# Reading an Antibody Interface on a Sulfur Carrier Protein

An arginine stands out on this target: a long, positively charged side chain on a loop, within reach of both antibody chains. What should surround it, and what should its neighbours meet?

The target is the molybdopterin synthase sulfur carrier subunit from the Bacteroidota/Chlorobiota group, a small protein that supplies sulfur for making molybdenum cofactor. The binder is an antibody Fv, a VH and a VL domain. Structures and outcomes here are all computed: a model built each interface, and scoring it gave the predicted effect on binding. Nothing was measured.

Target sequence: MKITLRLFSVARDLAGFREQTMEIPAGSRAANILEILQDRNPKFAEWQHAVRIAVNQEYVSNDHPLHDGDDVAVIPPVSGG

Starting design, VH then VL: VH: QVQLQQSGAELMNPGASVKISCKSTGYTKKIYLPEWVKQRPGHGLEWMGEILPMFELTNHNEKFKGKAIFTADASSNTAYMELSSLTSEDSAVYYCARHTFTKSGSPFYWGQGTLVTVSA VL: DVLMTQTPLSLPVSLGDQASISCRSSQTLDSDYGDDYLEWYLQKPGQSPKLLIYKASNRASGVPDRVSGSGSGTDFTLKISRVEAEDLGVYYCFQSQQSTSTFGGGTKLEIK

Backbone model:
Amino acid sequence: MKITLRLFSVARDLAGFREQTMEIPAGSRAANILEILQDRNPKFAEWQHAVRIAVNQEYVSNDHPLHDGDDVAVIPPVSGG
Amino acid sequence: QVQLQQSGAELMNPGASVKISCKSTGYTKKIYLPEWVKQRPGHGLEWMGEILPMFELTNHNEKFKGKAIFTADASSNTAYMELSSLTSEDSAVYYCARHTFTKSGSPFYWGQGTLVTVSA
Amino acid sequence: DVLMTQTPLSLPVSLGDQASISCRSSQTLDSDYGDDYLEWYLQKPGQSPKLLIYKASNRASGVPDRVSGSGSGTDFTLKISRVEAEDLGVYYCFQSQQSTSTFGGGTKLEIK
């Protein structure tokens, strides 16, 4: 299935892109996005419990199922500004 | 149609603080990214930073950390920038801008600018 | 931060001329997986900047065919095939791929 992945703030620097359409396995969940990002840059593993995921502009849990055409945002840990 | 309306011009004393508003209308919003740009007289454009209001996440150009604070009120679709400890170097036009996450050919909208003048 | 270098700083032209403006980034803006997040803006005197080109080569709505963008990686070009009076002003390139976005220094397109 196909999703659009969007990155904000320092997550862009770690991943090396701002926005990308990508193919992912059917039945993937929000948590699987973090696995994909860890393959690109192992530093994402340090954020595994602090990164927030939004799907179609709604904050979701890691167990949230993904569907074809989903718009997925990766929000880095909140910093002091 | 999307419009960004900024608060009016400000004449400020050195050392004061000023808060500029940027209200958006005509856009159905979920995730959007207000951004701020400085332009001193006779100078180019300078990106100051951005806010993602849904998550209260700010991202600054390092040059403006400690100078600018970004906030937003999602219920009124209004973004704010506060400038502190004003000096003559802060005299500029400040633009708000807004990146939309649509696939259309016009992903970026600009406010009309707010002139801040800091007296010598 | 990514430094965006525009050349020339000033570009005097006659109406009807071709114009070409260069923008070079200090780091690559492409990725093997995505688009180049490079934009071109025109600022006319007393006005807000106006988007012309996004993702290096896509014309924004209402931008005439005589205005085009090209390039990838570190080297980008804006071309105007036949300059008209409405094209005069200051052109800025802008990268938004990294966490800190940056403008080029600007190129003033003006009449000889």
């Amino acid at each position: 299935m196909k999703i659009t992945l969007r990155l904000f703030s320092v997550a862009r620097d770690l991943a090396g892109f701002r926005e990308q359409t990508m193919e992912i396995p059917a039945g993937s969940r929000a948590a699987n996005i973090l696995e994909i990002l860890q393959d690109r840059n192992p530093k994402f593993a340090e954020w595994q419990h602090a990164v927030r995921i939004a799907v179609n502009q709604e904050y979701v849990s890691n167990d949230h199922p993904l569907h074809d055409g989903d718009d997925v945002a990766v929000i880095p840990p909140v910093s002091g500004g | 149609q999307v419009q960004l309306q900024q608060s009016g011009a400000e004449l400020m004393n050195p050392g004061a603080s000023v808060k500029i508003s940027c209200k958006s209308t005509g856009y159905t919003k979920k995730i959007y990214l207000p951004e701020w740009v400085k332009q001193r007289p006779g100078h180019g454009l300078e990106w100051m930073g951005e806010i993602l209001p849904m998550f209260e996440l700010t991202n600054h150009n390092e040059k403006f950390k400690g100078k600018a604070i970004f906030t937003a009120d999602a219920s009124s679709n209004t973004a704010y920038m506060e400038l502190s400890s004003l000096t003559s170097e802060d005299s500029a036009v400040y633009y708000c801008a807004r990146h939309t996450f649509t696939k259309s050919g016009s992903p970026f909208y600009w406010g009309q600018g707010t002139l801040v003048t800091v007296s010598a | 931060d990514v430094l965006m270098t525009q050349t020339p700083l000033s570009l005097p032209v006659s109406l009807g001329d071709q114009a070409s403006i260069s923008c070079r980034s200090s780091q690559t803006l492409d990725s093997d997986y995505g688009d180049d997040y490079l934009e071109w803006y025109l600022q006319k005197p007393g006005q807000s900047p106006k988007l012309l080109i996004y993702k290096a080569s896509n014309r924004a709505s209402g931008v005439p065919d005589r205005v085009s963008g090209s390039g990838s990686g570190t080297d980008f070009t804006l071309k105007i095939s036949r300059v008209e009076a409405e094209d005069l002003g200051v052109y800025y390139c802008f990268q938004s791929q990294q966490s800190t976005s940056t403008f080029g220094g600007g190129t003033k397109l003006e009449i000889k």

Residues are numbered sequentially along each chain, not by an antibody scheme. The arginine is target Arg18. In the starting model, VL Ser96 hydrogen-bonds to it and VL Tyr37 packs on it. Nearby, VH Glu50 forms a salt bridge with target Arg12, while VH Phe55 packs on target Ala54, Tyr59 and Ile75.

Each variant below changes the working design, the best found up to that point. Try to guess each result before reading it.

## VH L52A + VL S99D

What happens when two contact residues change together? VH Leu52, in CDR-H2, packs on target Phe8. VL Ser99, in CDR-L3, packs on target Ser9 and hydrogen-bonds to Asp13 through both backbone and side chain.

Result: The variant is less likely to bind, by the model, and the starting design stays. Neither new residue is placed confidently. One possible reason is that Asp99 brings negative charge towards Asp13, but the pair does not separate the two effects.

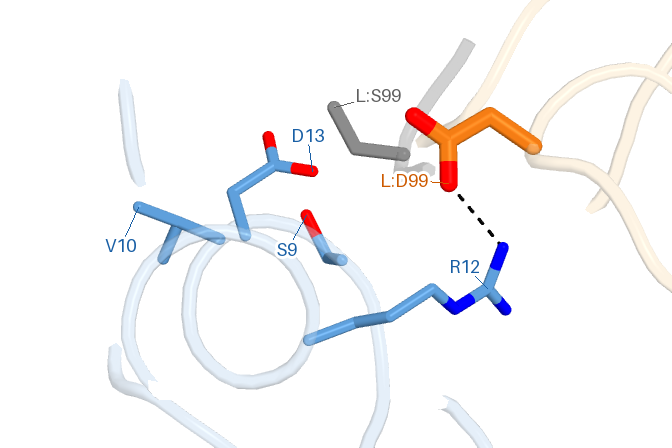
Close-up of VL S99D, with the old side chain gray, the new one orange, and target Ser9, Val10, Arg12 and Asp13 blue. The close-ups each come from a single predicted structure, whose polar contacts are dashed; some don't hold up in repeat predictions, and the text doesn't count them.

## VL S31D

Can a small CDR-L1 residue take a charge? VL Ser31 makes only slight contact with target Gly16 and Phe17.

Result: Predicted binding is weaker, so Ser31 remains. The model gives no reliable placement for Asp31. A charged group probably suits the neighbourhood of apolar Phe17 poorly.

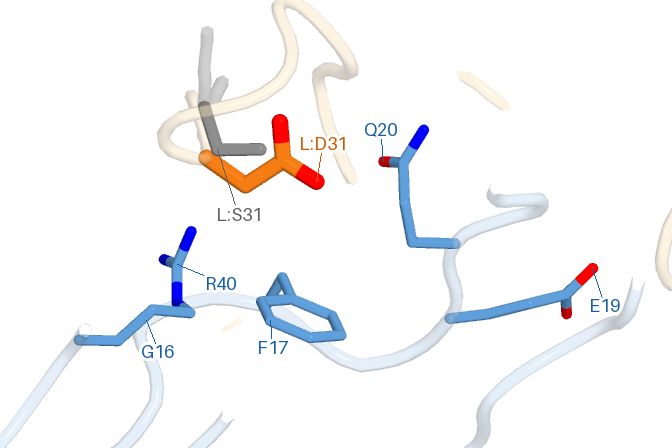
Close-up of VL S31D near target Gly16, Phe17, Glu19, Gln20 and Arg40.

## VL Q97L

What if a polar CDR-L3 side chain becomes greasy? VL Gln97 lies at the edge of target Arg12, Gly16 and Arg18, with little contact to any of them.

Result: This variant comes out ahead in the prediction and becomes the working design. Leu97 now packs on Phe17, and its backbone hydrogen-bonds to Arg12. The likely gain is an apolar side chain meeting an apolar ring.

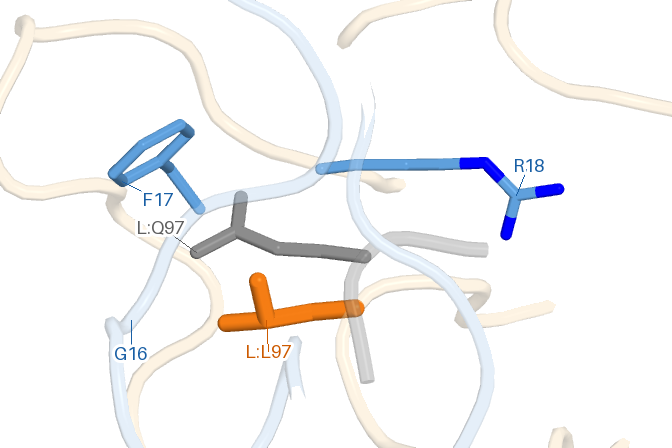
Close-up of VL Q97L near target Gly16, Phe17 and Arg18.

## VH T102G + VL S96N

How does the site respond to a loss of side chain in CDR-H3 and a larger amide in CDR-L3? VH Thr102 only grazes target Arg6. VL Ser96 packs on Arg18 and hydrogen-bonds to it through its backbone.

Result: Predicted affinity is lower, and both mutations are dropped. Asn96 still packs on Arg18 but loses the backbone hydrogen bond. VH Glu35 and Glu50 gain salt bridges with Arg18, while VH Lys30 loses one with target Glu58. Glycine's flexibility may contribute, though the pair cannot assign blame.

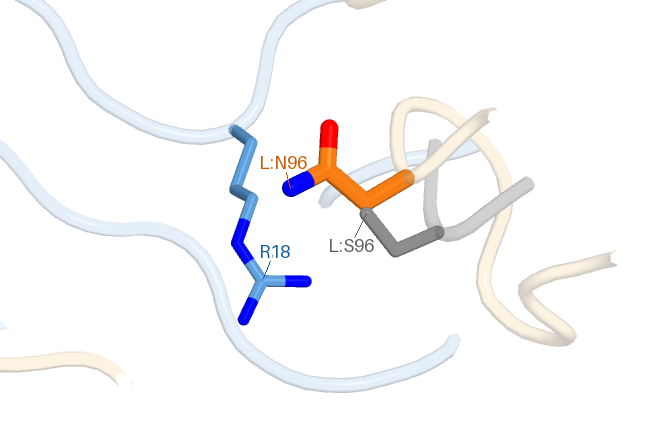
Close-up of VL S96N near target Arg18.

## VL D35N + VL S96N

What does the same Asn96 do beside a different partner? VL Asp35, in CDR-L1, has no steady target contact; VL Ser96 has the Arg18 contacts just described.

Result: The model favors this pair, which enters the working design. Asn35 hydrogen-bonds to target Gln20, and Asn96 keeps both the packing and the backbone hydrogen bond to Arg18. Swapping a charge for a neutral amide may suit polar Gln20, but the two contributions remain unseparated.

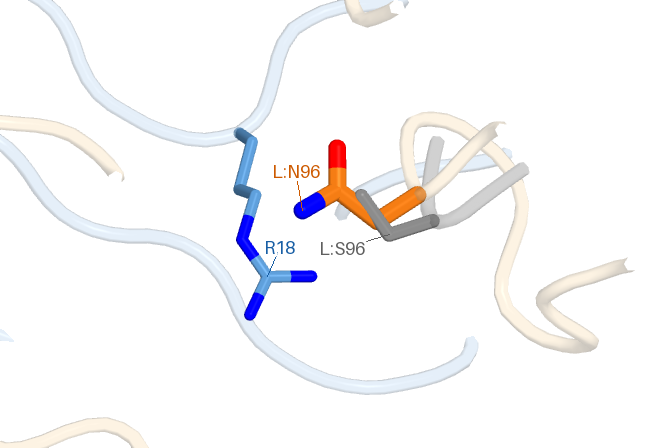
Close-up of VL S96N, from the pair with D35N, near target Arg18.

## VH T58S

Does one methyl group matter where there is no steady contact? VH Thr58 sits in CDR-H2 without a lasting partner on the target.

Result: It seems to, since the variant falls behind in the prediction and Thr58 is kept. Ser58 makes no steady contact either. The backbone hydrogen bond from VL Leu97 to Arg12 disappears, but the contacts do not show why.

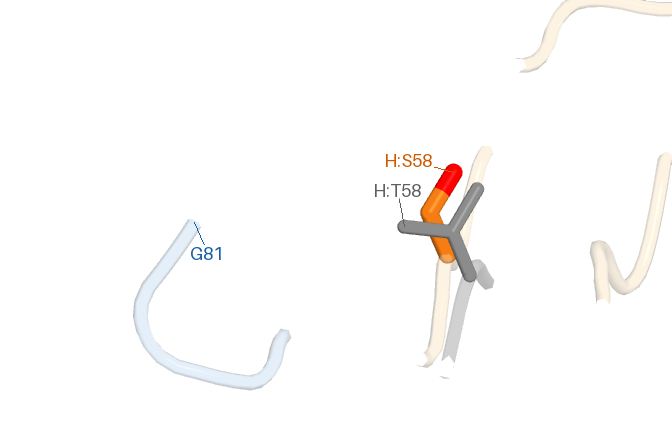
Close-up of VH T58S near target Gly81.

## VH I31V

Is a slightly shorter apolar side chain enough in CDR-H1? VH Ile31 packs on target Gln57.

Result: Predicted binding is weaker, and Ile31 stays. Val31 still packs on Gln57, but the neighbouring VH Lys30 loses its salt bridge with Glu58. Valine's smaller size may leave the loop less well supported.

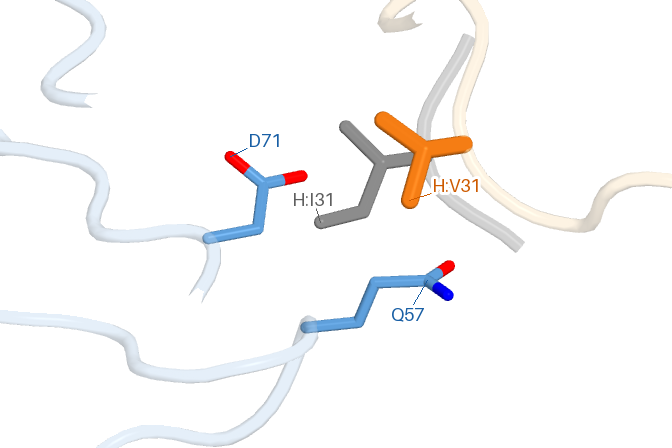
Close-up of VH I31V near target Gln57 and Asp71, with the old binder laid onto the new pose.

## VL Q98R

Does a long positive side chain change anything in CDR-L3? VL Gln98 reaches target Arg12 through a backbone hydrogen bond.

Result: The mutation is predicted to be tolerated, with no clear change, and is not carried forward. Arg98 keeps the same backbone hydrogen bond. That contact does not depend directly on the side chain, which may be why the swap matters little.

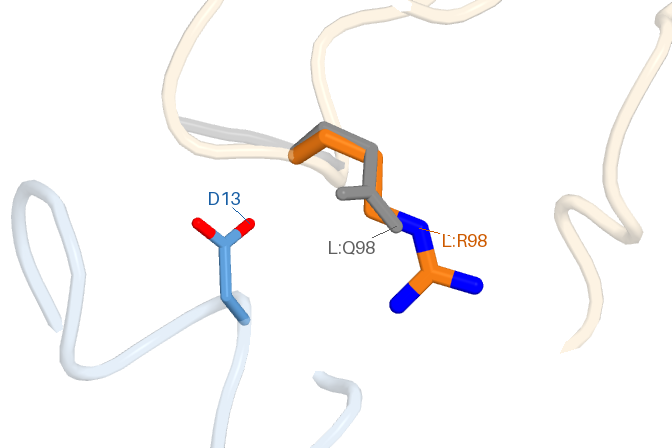
Close-up of VL Q98R near target Asp13.

## VH K29R + VL Y37R

Can arginine replace both a lysine and a tyrosine? VH Lys29, in CDR-H1, packs on target Gln57. VL Tyr37, in CDR-L1, packs on Phe17 and Arg18, and its side chain hydrogen-bonds to the backbone of Arg18 and Glu19.

Result: The pair is predicted to be strongly damaging, and neither change is kept. Both arginines lack a trustworthy placement. Arg37 would put positive charge near Arg18, a plausible source of repulsion, though the pair leaves Lys29's share unknown.

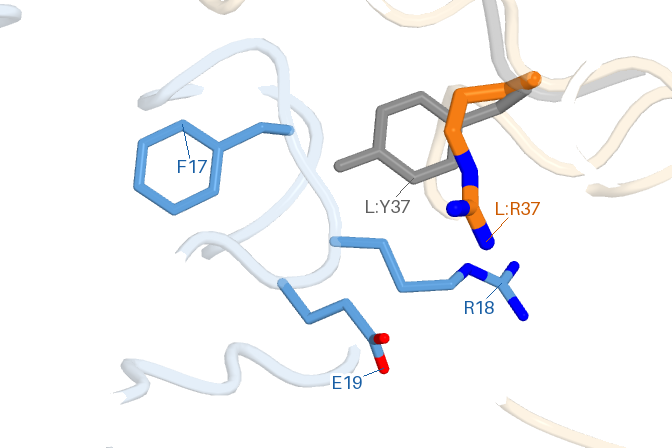
Close-up of VL Y37R near target Phe17, Arg18 and Glu19.

## VL N96D

Would a negative charge serve better beside Arg18? VL Asn96 packs on that arginine and hydrogen-bonds to it through its backbone.

Result: Predicted affinity is much lower, so Asn96 remains. Asp96 keeps both contacts and even adds a salt bridge with Arg18, while VL Leu97 loses its backbone hydrogen bond to Arg12. The contacts do not explain so large a drop; an extra salt bridge is no guarantee of a better prediction.

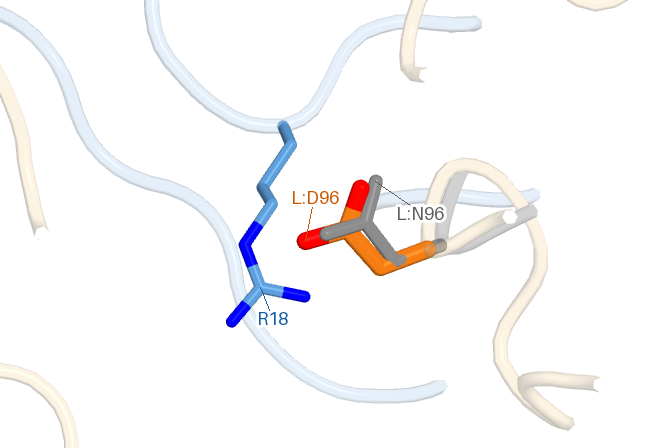
Close-up of VL N96D near target Arg18.

## VH H99D

What about a negative charge approaching Arg18 from the other chain? VH His99, in CDR-H3, has only a light touch on it.

Result: The prediction hardly moves, and His99 is retained. Asp99 touches Arg18 just as lightly, with no salt bridge, and VL Asn35 loses its hydrogen bond to Gln20. With so little contact before or after, a small effect is unsurprising.

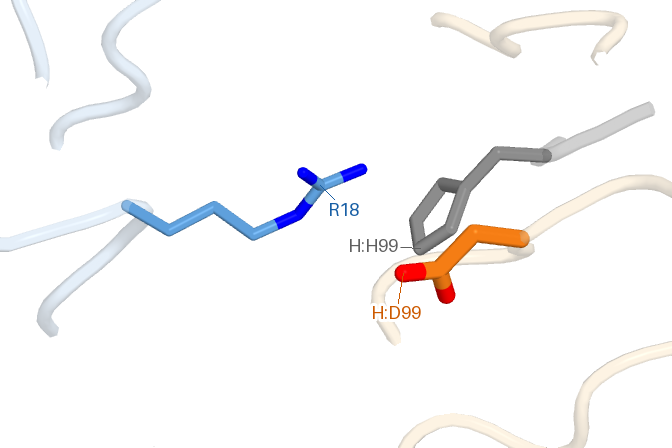
Close-up of VH H99D near target Arg18.

## VH F101Y

Can a CDR-H3 ring carry a hydroxyl? VH Phe101 packs on target Arg6 and Phe8.

Result: The variant falls far behind in the prediction, and Phe101 stays. Tyr101 gains a hydrogen bond to Arg18 and packs on Arg6 and Glu19, but it leaves Phe8. Contacts from VH Lys29, Lys30 and Leu57 also vanish. The more polar ring probably fits this partly apolar spot less well.

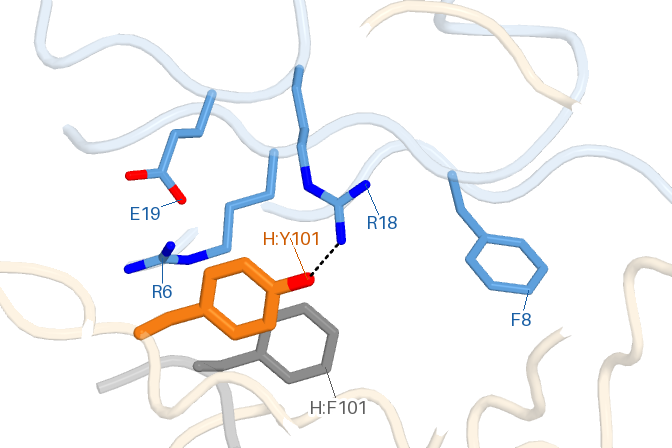
Close-up of VH F101Y near target Arg6, Phe8, Arg18 and Glu19.

## VH N59Q + VL K55T

What if one side chain grows and another loses its charge? VH Asn59, in CDR-H2, packs on target Ser9. VL Lys55, in CDR-L2, forms a salt bridge with Glu19.

Result: By the model, this variant is far less likely to bind; both original residues remain. Neither replacement is positioned with confidence. Thr55 cannot supply lysine's positive charge to Glu19, a likely cost, but Gln59 may matter too.

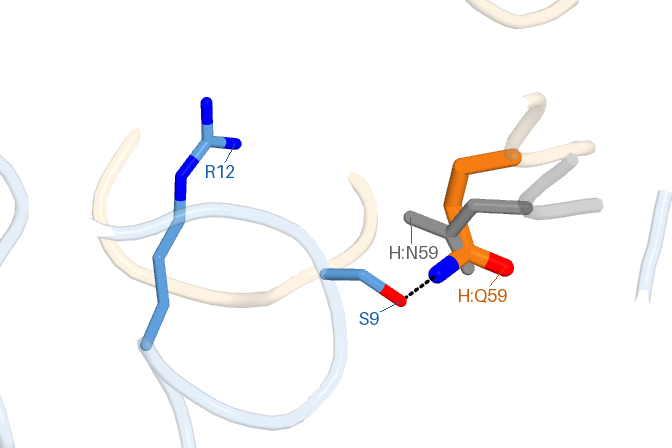
Close-up of VH N59Q near target Ser9 and Arg12.

## VL Y33R

Does CDR-L1 position 33 need its ring? VL Tyr33 packs on target Phe17, Gln20 and Arg40.

Result: The mutation is predicted to be severely damaging, and Tyr33 is kept. The model cannot place Arg33 dependably. Losing the aromatic ring beside Phe17 is a likely cause.

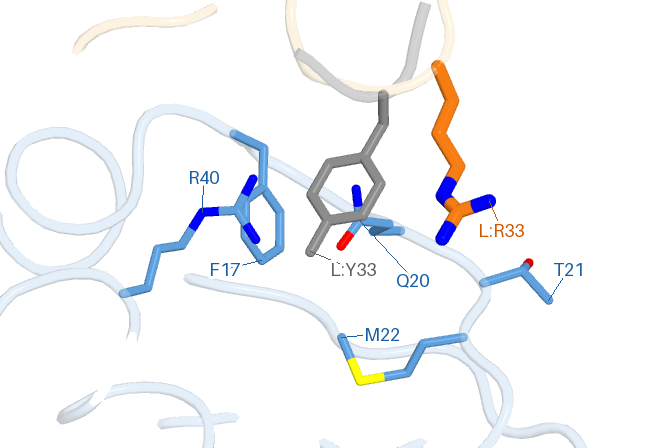
Close-up of VL Y33R near target Phe17, Gln20, Thr21, Met22 and Arg40.

## VL D30S

What changes when a charge is removed at the rim? VL Asp30, in CDR-L1, makes slight contact with target Gly16.

Result: The change is predicted to be advantageous and joins the working design. Ser30 touches Gly16 no more than Asp30 did, so the contacts offer no explanation for the gain.

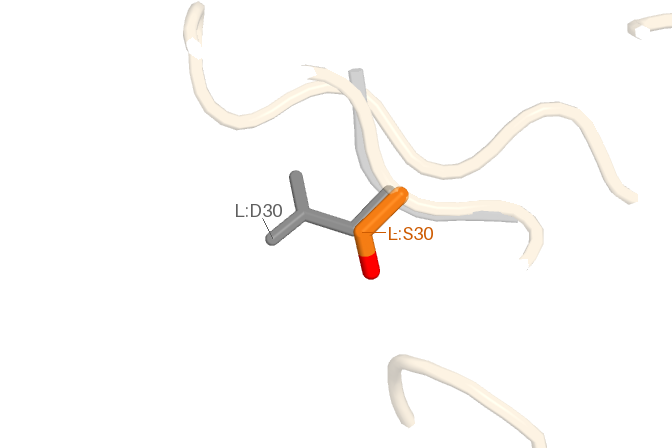
Close-up of VL D30S, with no target residue close enough to be drawn.

## VH T58V

How does VH position 58 respond to valine? Thr58 still has no steady target contact.

Result: Predicted binding is about level, and Thr58 stays. Val58 finds no steady contact either. Valine keeps threonine's branched shape, which serine lacks; that may be why this swap is the milder one.

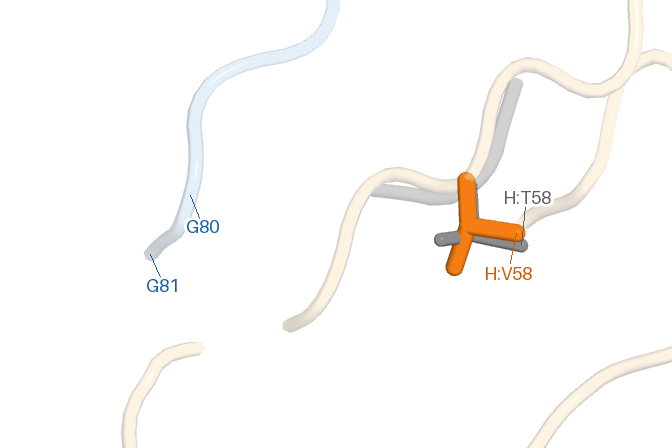
Close-up of VH T58V near target Gly80 and Gly81.

## VH K30V + VL Y37W

Can a larger ring replace Tyr37 while Lys30 loses its charge? VH Lys30 has a backbone hydrogen bond to Gln57 and a salt bridge with Glu58. VL Tyr37 packs on Phe17 and Arg18 and hydrogen-bonds to the backbone of Arg18 and Glu19.

Result: Predicted binding is much weaker, and both mutations are rejected. Val30 keeps only the backbone hydrogen bond. Trp37 packs on Arg18 and Glu19 but loses Phe17 and the hydrogen bonds. The lost polar contacts at both sites probably contribute, in unknown shares.

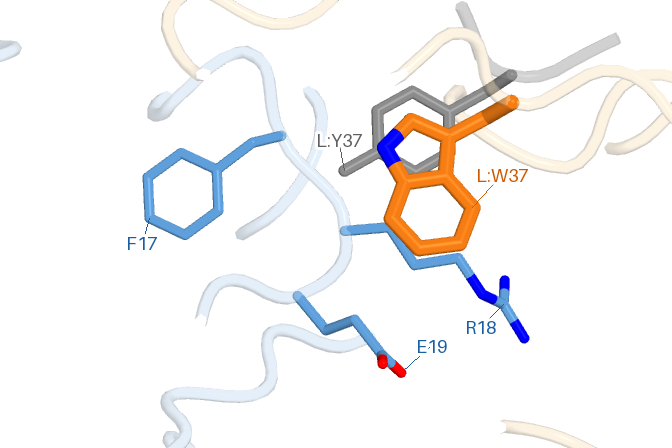
Close-up of VL Y37W near target Phe17, Arg18 and Glu19.

## VL Y33Q

Is a neutral, polar side chain a workable substitute for Tyr33? In the working design the ring packs on Phe17 and Gln20.

Result: This variant comes out behind in the prediction, and Tyr33 remains. Gln33 still packs on Gln20 and gains a hydrogen bond to the backbone of Thr21, but contact with Phe17 is gone. As with arginine, the missing aromatic ring is the likely weakness.

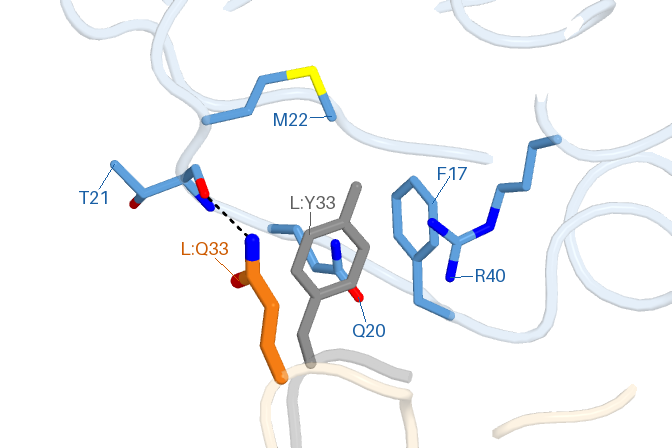
Close-up of VL Y33Q near target Phe17, Gln20, Thr21, Met22 and Arg40.

## The final design

The best design carries VL D30S, D35N, S96N and Q97L, with VH unchanged. The model ranks it far ahead of the start, with moderate confidence in the interface.

Final design, VH then VL: VH: QVQLQQSGAELMNPGASVKISCKSTGYTKKIYLPEWVKQRPGHGLEWMGEILPMFELTNHNEKFKGKAIFTADASSNTAYMELSSLTSEDSAVYYCARHTFTKSGSPFYWGQGTLVTVSA VL: DVLMTQTPLSLPVSLGDQASISCRSSQTLSSDYGNDYLEWYLQKPGQSPKLLIYKASNRASGVPDRVSGSGSGTDFTLKISRVEAEDLGVYYCFQNLQSTSTFGGGTKLEIK

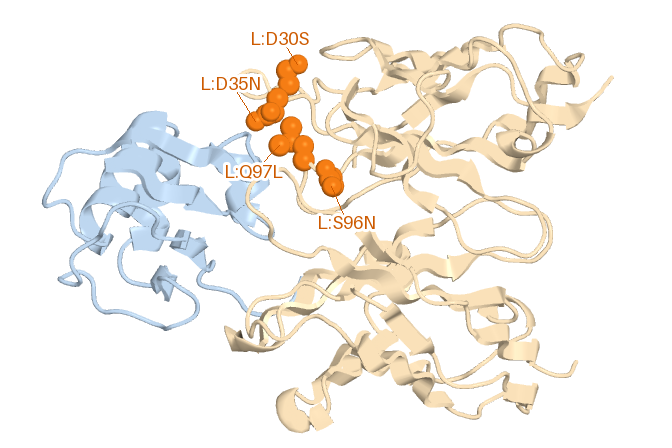
The whole final complex, with the target pale blue, the binder pale orange, and the side chains that differ from the start shown as orange spheres.

## What this target wants from a binder

Around target Phe17, the predictions favor apolar and aromatic side chains: leucine at VL 97 and tyrosine at VL 33, where both arginine and glutamine do worse. At VL 31, small, uncharged serine is preferred to aspartate.

Beside Arg18, the predictions favor a neutral residue at VL 96. Asparagine does well there alongside D35N, whereas aspartate is heavily penalized despite its salt bridge. Tyrosine at VL 37 looks valuable, since both variants that replace it fall far behind, but each also changes VH.

On the VH side, phenylalanine at 101 is preferred to tyrosine for packing on Arg6 and Phe8, and isoleucine at 31 is preferred to valine. Lysines at VH 30 and VL 55 pair with target Glu58 and Glu19; keeping them is sensible, though they were only changed alongside other residues. The same doubt covers VH Leu52 and Asn59, and VL Ser99.

Some positions are more forgiving. VL 98 accepts arginine and VH 99 accepts aspartate with little change, while VH 58 accepts valine but not serine. So charge is not ruled out everywhere. What to avoid is new charge at VL 31, 33 or 96, and trading a ring that packs well for one more hydrogen bond.